The target was a putative lipocalin from Ixodes ricinus.

Target sequence: MAQNSFIIMFCLFTCIMSDENQLQEKESDPTYEKFQHVEDVIEHQATLYMLYRTYTTDRNYECQYIQFGSKSATDTYPATLRYRIPGKYFMERKEVTVTLTKTAYTKPQDGRPKQRTAPNALVYTKVDEDEEDDESIKGSHTYPLIYADPDICAVMRDSTRDGGFGCEMYVSSSSTQPSDVCKTVYAGSCGNVKNNVWDTGCDQALEDADDIVWDE

Starting minibinder sequence: MELDPKEQEILKNYLESFEKIIKSFLEKSKGGSEKGVKKLKELLSKLFNGYEYDLEKYRKEKREREQ

Here is the predicted structure of the unmutated complex.
Amino acid sequence: MAQNSFIIMFCLFTCIMSDENQLQEKESDPTYEKFQHVEDVIEHQATLYMLYRTYTTDRNYECQYIQFGSKSATDTYPATLRYRIPGKYFMERKEVTVTLTKTAYTKPQDGRPKQRTAPNALVYTKVDEDEEDDESIKGSHTYPLIYADPDICAVMRDSTRDGGFGCEMYVSSSSTQPSDVCKTVYAGSCGNVKNNVWDTGCDQALEDADDIVWDE
Amino acid sequence: MELDPKEQEILKNYLESFEKIIKSFLEKSKGGSEKGVKKLKELLSKLFNGYEYDLEKYRKEKREREQ
């Protein structure tokens, strides 16, 4: 038995395992800056539907989407987080302020440090201070954009999940599928776990009872 | 048919949403207008479709666990 055959097989195995388990932090790499202008996503898509994510939450809310209002100040948007409590049929809502911010790069470009010229990340702040914080909807931490096709899909990072590699796949409408690039980015940056948030049952979710217009 | 505890919970949640719709209609509609009644029927139909979806999803998952 040739010792080189064992060494080669061990190297191939470790390289394969390393490649399969090595997730990319594209949100920290200046190479991808032009795909990370998060304001372009908001301006092209007033509503973002969470199709799937890498993680689950204790409350397991379903049918999550974000409705952005008009920009209220520099880098600031009012928004409504919508979601369904499992087993309930009226959508819930939570009013938030979305602030756009810049995260740092950890990898240089062409051997030199680079700073962002446009915001790449979202921060959610509840509007009603009396409401409970609810990490099952959105935490108060920063959510960087990993990659977007601004009219179609966006892959967002939640570094508080899955050992730093948590992710959310967003699409522009409930019937839109992610582009091939968004799918590839998700696989390379987030892994292969897809916990569906928007599914066929979400089409039956009802508007908030307070929003029903009876006699129009 | 006998409903297990999870099915009873699904039914309870359906009935709670049904009550919200009826209460909103009675409080806010002009009482029997054609548009109000049409909207009521549409919402109740959509609610029932949601209930049927949840019930069948649970029953499918239950069958798969028992196999």

All structures and changes in binding were predicted by computation, and none was checked by measurement.

The first candidate combined N13→F in the binder's helix 1 with S29→F in its loop. N13 had hydrogen-bonded to target G87 and K88, while S29 had touched target W214 and bonded to D215. The pair was predicted to destabilize the complex. No reliable pose emerged, perhaps because phenylalanine added bulk without replacing those bonds.

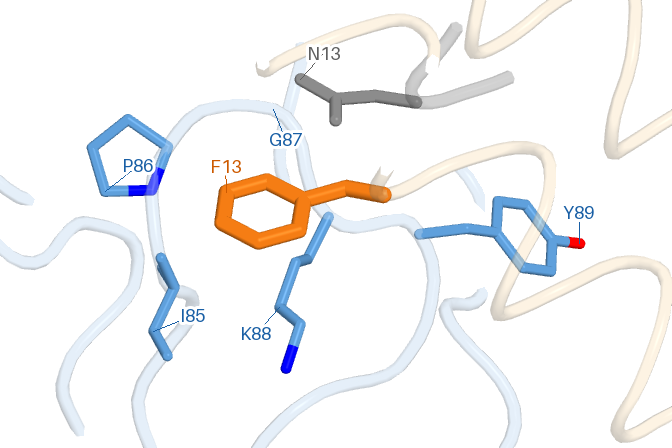
N13→F near target G87, K88 and Y89, with the old side chain gray, the new one orange and target residues blue. Here and below, any dashes link polar atoms that lie close in one sampled model; some don't hold up in repeat predictions, and the text doesn't count them.

Next came K28→L in helix 1 and K39→R in helix 2. K28 had only grazed the target around D210, and K39 had rested against target W214. By the model, binding became less likely. The pose was too uncertain to show why.

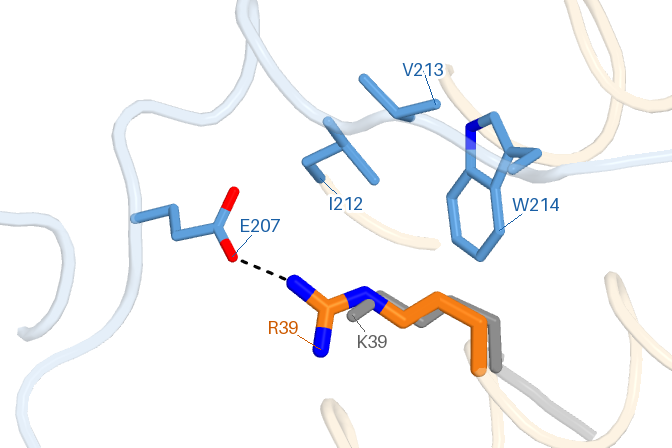
K39→R near target I212, V213 and W214.

S24→A and F25→L changed two helix 1 residues that lay against target W214, with S24 also hydrogen-bonding to it. This candidate was less likely to bind in the model. It had no dependable pose, but removing a hydroxyl and an aromatic ring may have loosened the tryptophan's seat.

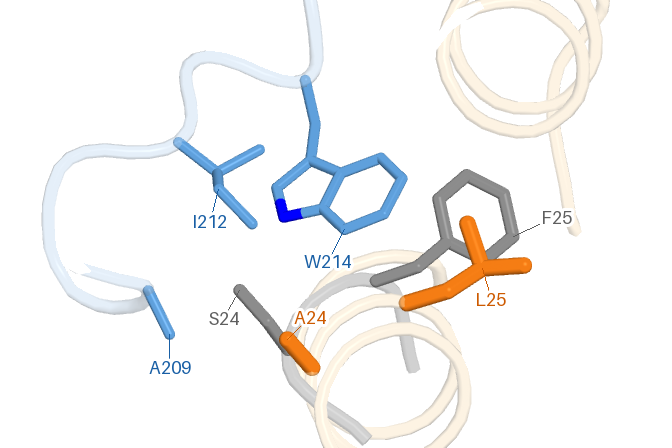
S24→A and F25→L near target A209, I212 and W214.

N13→E and F25→A altered the binder's contacts with target G87 and K88 and with target W214, respectively. They were predicted to destabilize the complex severely. No pose could be trusted, though alanine plausibly left a gap beside the tryptophan.

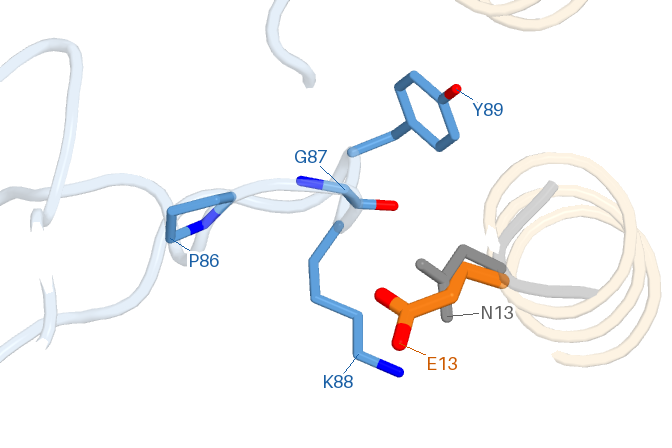
N13→E, overlaid on the earlier design's pose, near target G87, K88 and Y89.

S17→M replaced a helix 1 serine touching target Y89 and F90, and S33→I a helix 2 serine bonded to target D215. The model judged binding less likely. M17 reached target L206 and A209 but left F90, I33 found no steady partner, and binder S24, S29 and K30 lost hydrogen bonds. The longer methionine may have shifted helix 1.

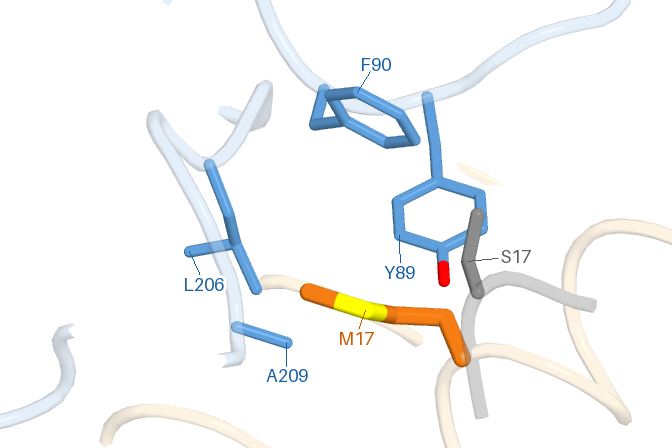
S17→M among target Y89, F90, L206 and A209.

Still working from the starting design, the next candidate carried G36→S and L43→V in helix 2. G36 had shared a backbone hydrogen bond with target W214, and L43 had touched target I212 and W214. The pair was predicted to stabilize the complex, making this the best design so far. S36 now lay against the tryptophan and V43 kept both partners, although binder S29 lost its bond to target D215. Redistributing bulk along the helix may have improved the fit.

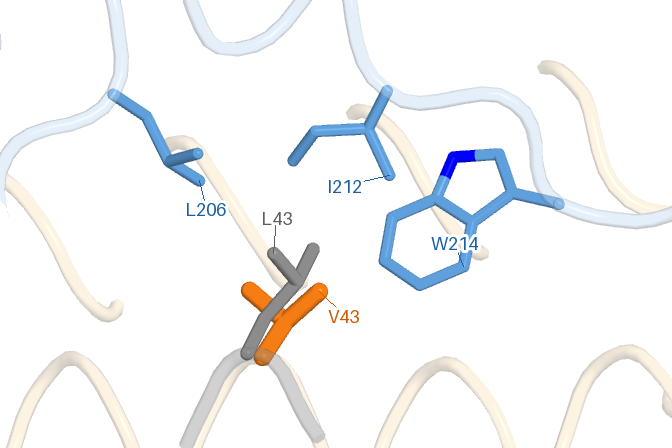
L43→V beside target L206, I212 and W214.

On that background, F25→H changed a ring touching target W214, and K35→Y a helix 2 lysine that had brushed target W214 and E216. Binding was less likely, by the model. H25 retained its contact and Y35 spread across target W214 to E216, but binder S36 lost its packing on the tryptophan. Histidine may have been too polar a neighbor for it.

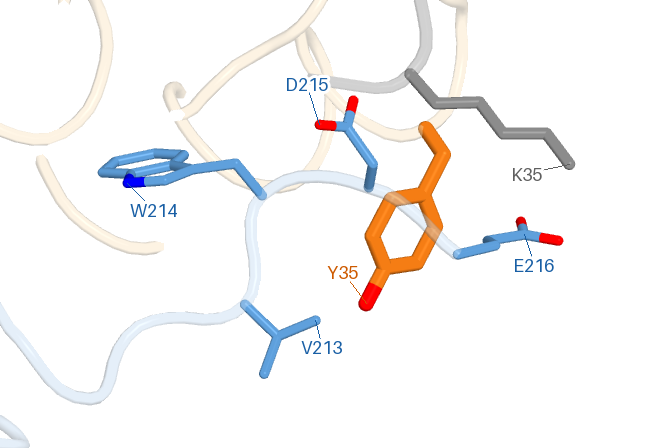
K35→Y beside target W214, D215 and E216.

K20→Y replaced a helix 1 lysine lying on target F90, and K30→G a loop lysine whose backbone bonded to target D215. A large destabilization was predicted. Y20 still met the phenylalanine, but G30 scarcely reached the aspartate, and binder Y53 and K57 lost distant polar contacts. A floppier loop or the bulky tyrosine could have shifted the binder.

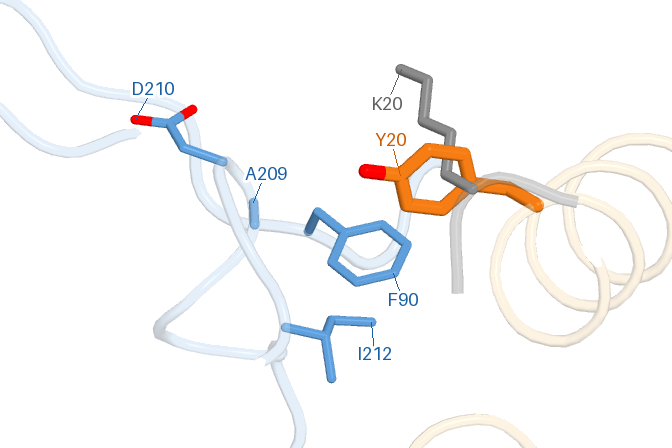
K20→Y near target F90, A209 and D210.

F25→A was then paired with K28→Q. F25 touched target W214, and K28, in the best design so far, formed a salt bridge and a hydrogen bond with target D210. The candidate was modelled as less likely to bind. A25 still reached the tryptophan, but Q28 made only glancing contacts. Both the lost charge and the smaller nonpolar surface could have contributed.

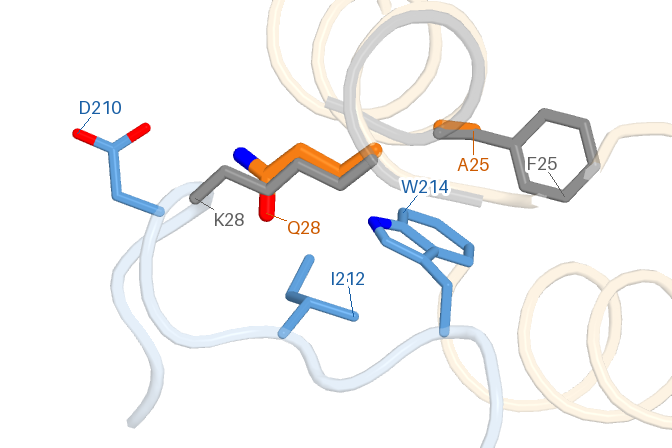
K28→Q and F25→A near target D210, I212 and W214.

S29→T altered a loop contact with target W214, and G50→P a helix 2 glycine that had skimmed target Q204. By the model, this candidate was far less likely to bind. Its pose was unresolved, possibly because proline disrupted the helix.

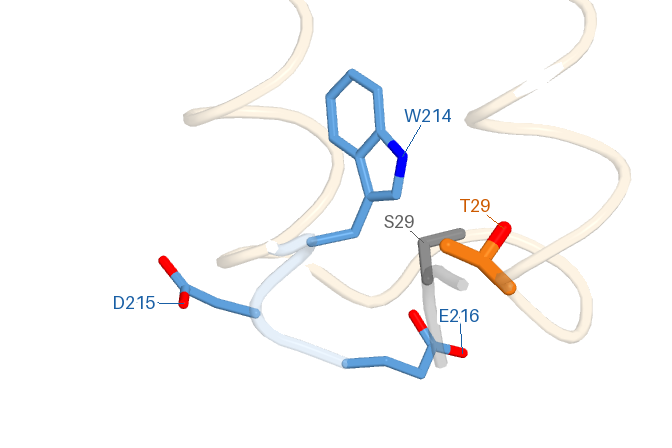
S29→T near target W214, D215 and E216.

K28→I and S29→V put branched, nonpolar side chains where the binder had met target D210 and W214, respectively. The prediction was a less stable complex. Both new residues touched the tryptophan, but the salt bridge vanished, binder S24 lost contacts with target W214, and binder K20 left target F90. The added packing apparently did not compensate.

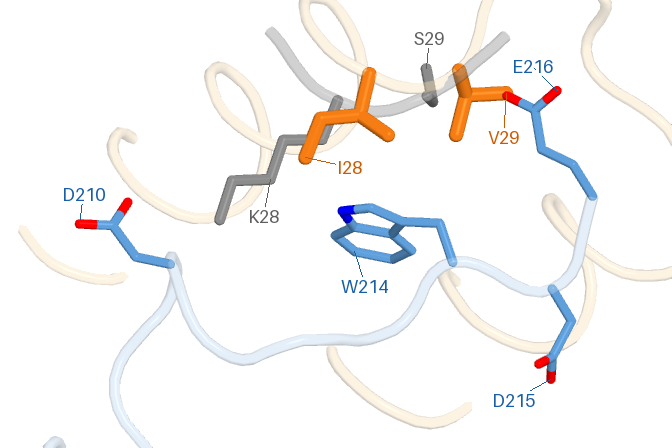
K28→I and S29→V near target D210, W214 and E216.

Y53→L and D54→Q lay far along helix 2. Y53 had bonded to target D199 and touched G201, while D54 had formed a salt bridge with target R84 and touched G87. The model found binding more likely, and both replacements were carried forward. L53 made little contact, but Q54 hydrogen-bonded to the backbone of target G87 and K88 and lay against Y89. Binder I10 and N13 also gained bonds to that loop. Glutamine's amide can donate hydrogen bonds, unlike aspartate's carboxylate, which may have suited this stretch of backbone.

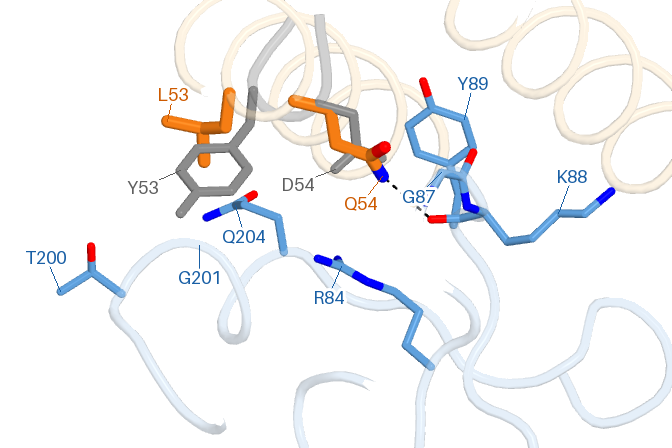
D54→Q and Y53→L near target R84, G87, K88, Y89 and G201.

S29→K and S33→A followed. S29 by now only brushed target W214 and D215, while S33 bonded to that aspartate. Predicted to stabilize the complex, the pair joined the best design so far. Neither new residue engaged the target much, but binder S36 traded packing against target W214 for a bond to its backbone. The benefit may have been indirect, since alanine favors helices.

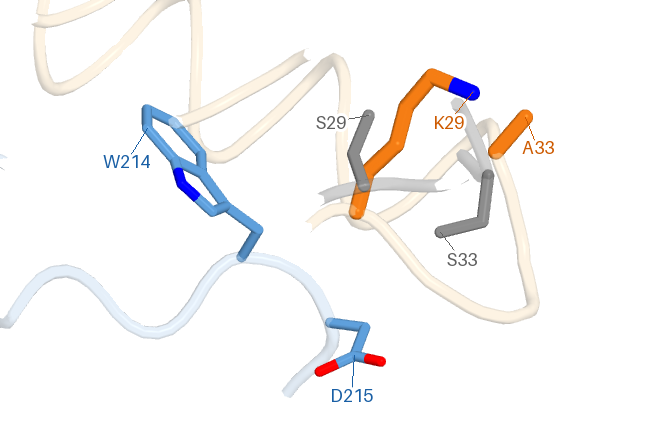
S29→K and S33→A near target W214 and D215.

N49→K and G50→F changed neighbors in helix 2. N49 had hydrogen-bonded to target Q204, and G50 had grazed target Y89 and Q204. Binding became far less likely in the model. No credible pose remained; the ring may have crowded the interface, and the asparagine's bond may have been missed.

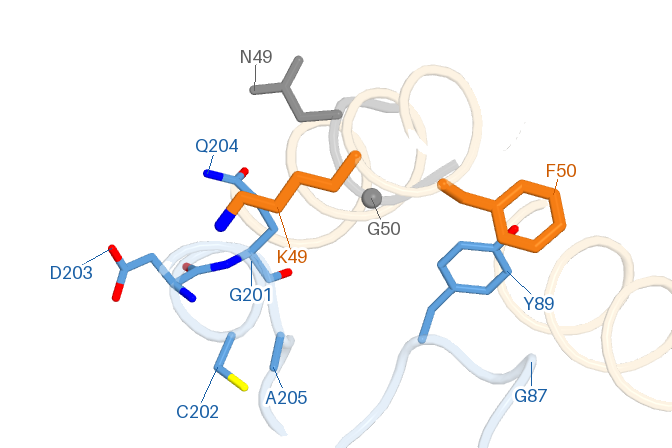
N49→K and G50→F, overlaid on the earlier design's pose, near target Y89 and Q204.

F25→V and K39→R replaced two residues flanking target W214. They were predicted to destabilize the complex. Both still touched the tryptophan, so the contacts did not explain the result.

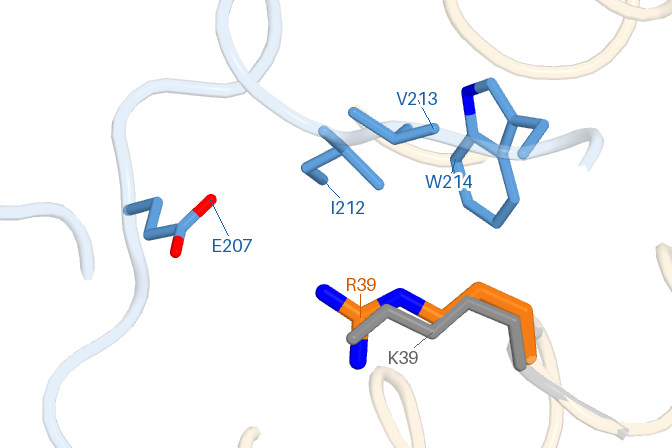
K39→R beside target E207, I212 and W214.

G50→F was also tried with Q54→D. G50 had sat at the edge of target Y89 and Q204, and Q54 had engaged target G87 through Y89. The computed destabilization was large. Again no reliable pose formed, consistent with little room at binder position 50.

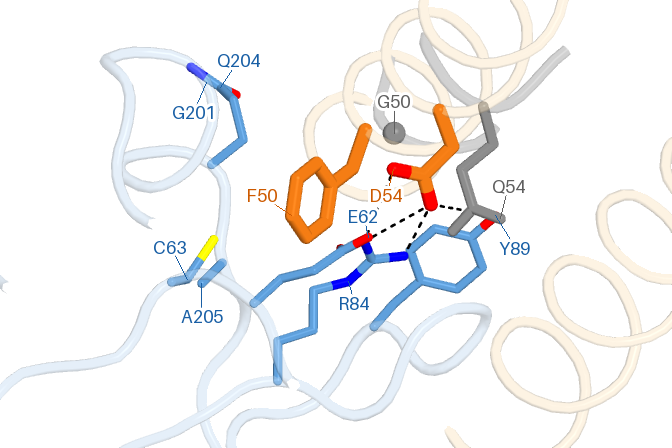
Q54→D and G50→F near target E62, R84, Y89 and Q204.

K30→S changed a loop residue in slight contact with target D215, while Q54→D removed the amide bonded to the backbone of target K88. This candidate was less likely to bind, by the model. S30 had no stable contact. D54 regained the salt bridge to target R84 but sat near target E62, and binder I10 and N13 lost hydrogen bonds. Repulsion between the acids may have offset the bridge.

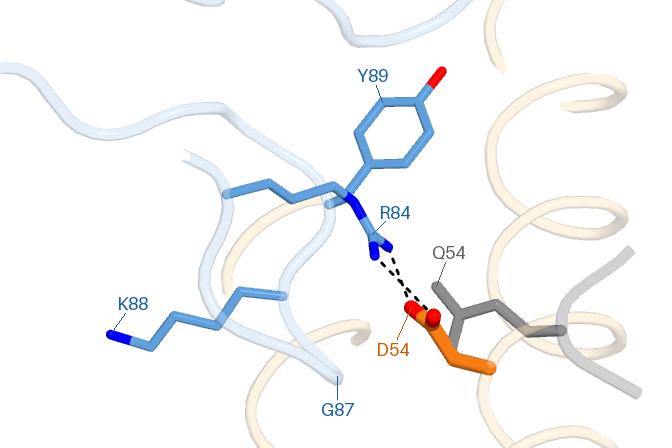
Q54→D near target R84, G87, K88 and Y89.

The best design overall carried S29→K, S33→A, G36→S, L43→V, Y53→L and D54→Q. It had a confidently modelled interface and was predicted to be far more likely to bind than the start.

Final sequence: MELDPKEQEILKNYLESFEKIIKSFLEKKKGGAEKSVKKLKEVLSKLFNGYELQLEKYRKEKREREQ

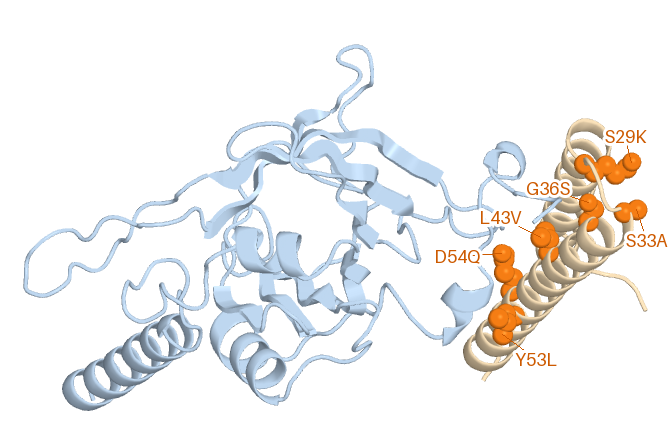
The final complex, with the target pale blue, the binder pale orange and side chains that differ from the start as orange spheres.

The predictions favored a binder that surrounded target W214 with nonpolar surface from I21, F25, L40, V43 and the long side chain of K39, with serines at 24 and 36 supplying hydrogen bonds. At the target's G87 to F90 loop, they favored neutral amides at binder positions 13 and 54, supported by packing from Y14, S17, K20, L47 and Y51. Binder lysines 28 and 57 paired with target D210 and E62, respectively, and binder N49 bonded to target Q204.

The predictions argued against phenylalanine or proline at binder position 50, smaller or more polar residues at 25, uncharged residues at 28, arginine at 39 and aspartate at 54. Because replacements always came in pairs, each of these preferences remained an inference from recurring patterns.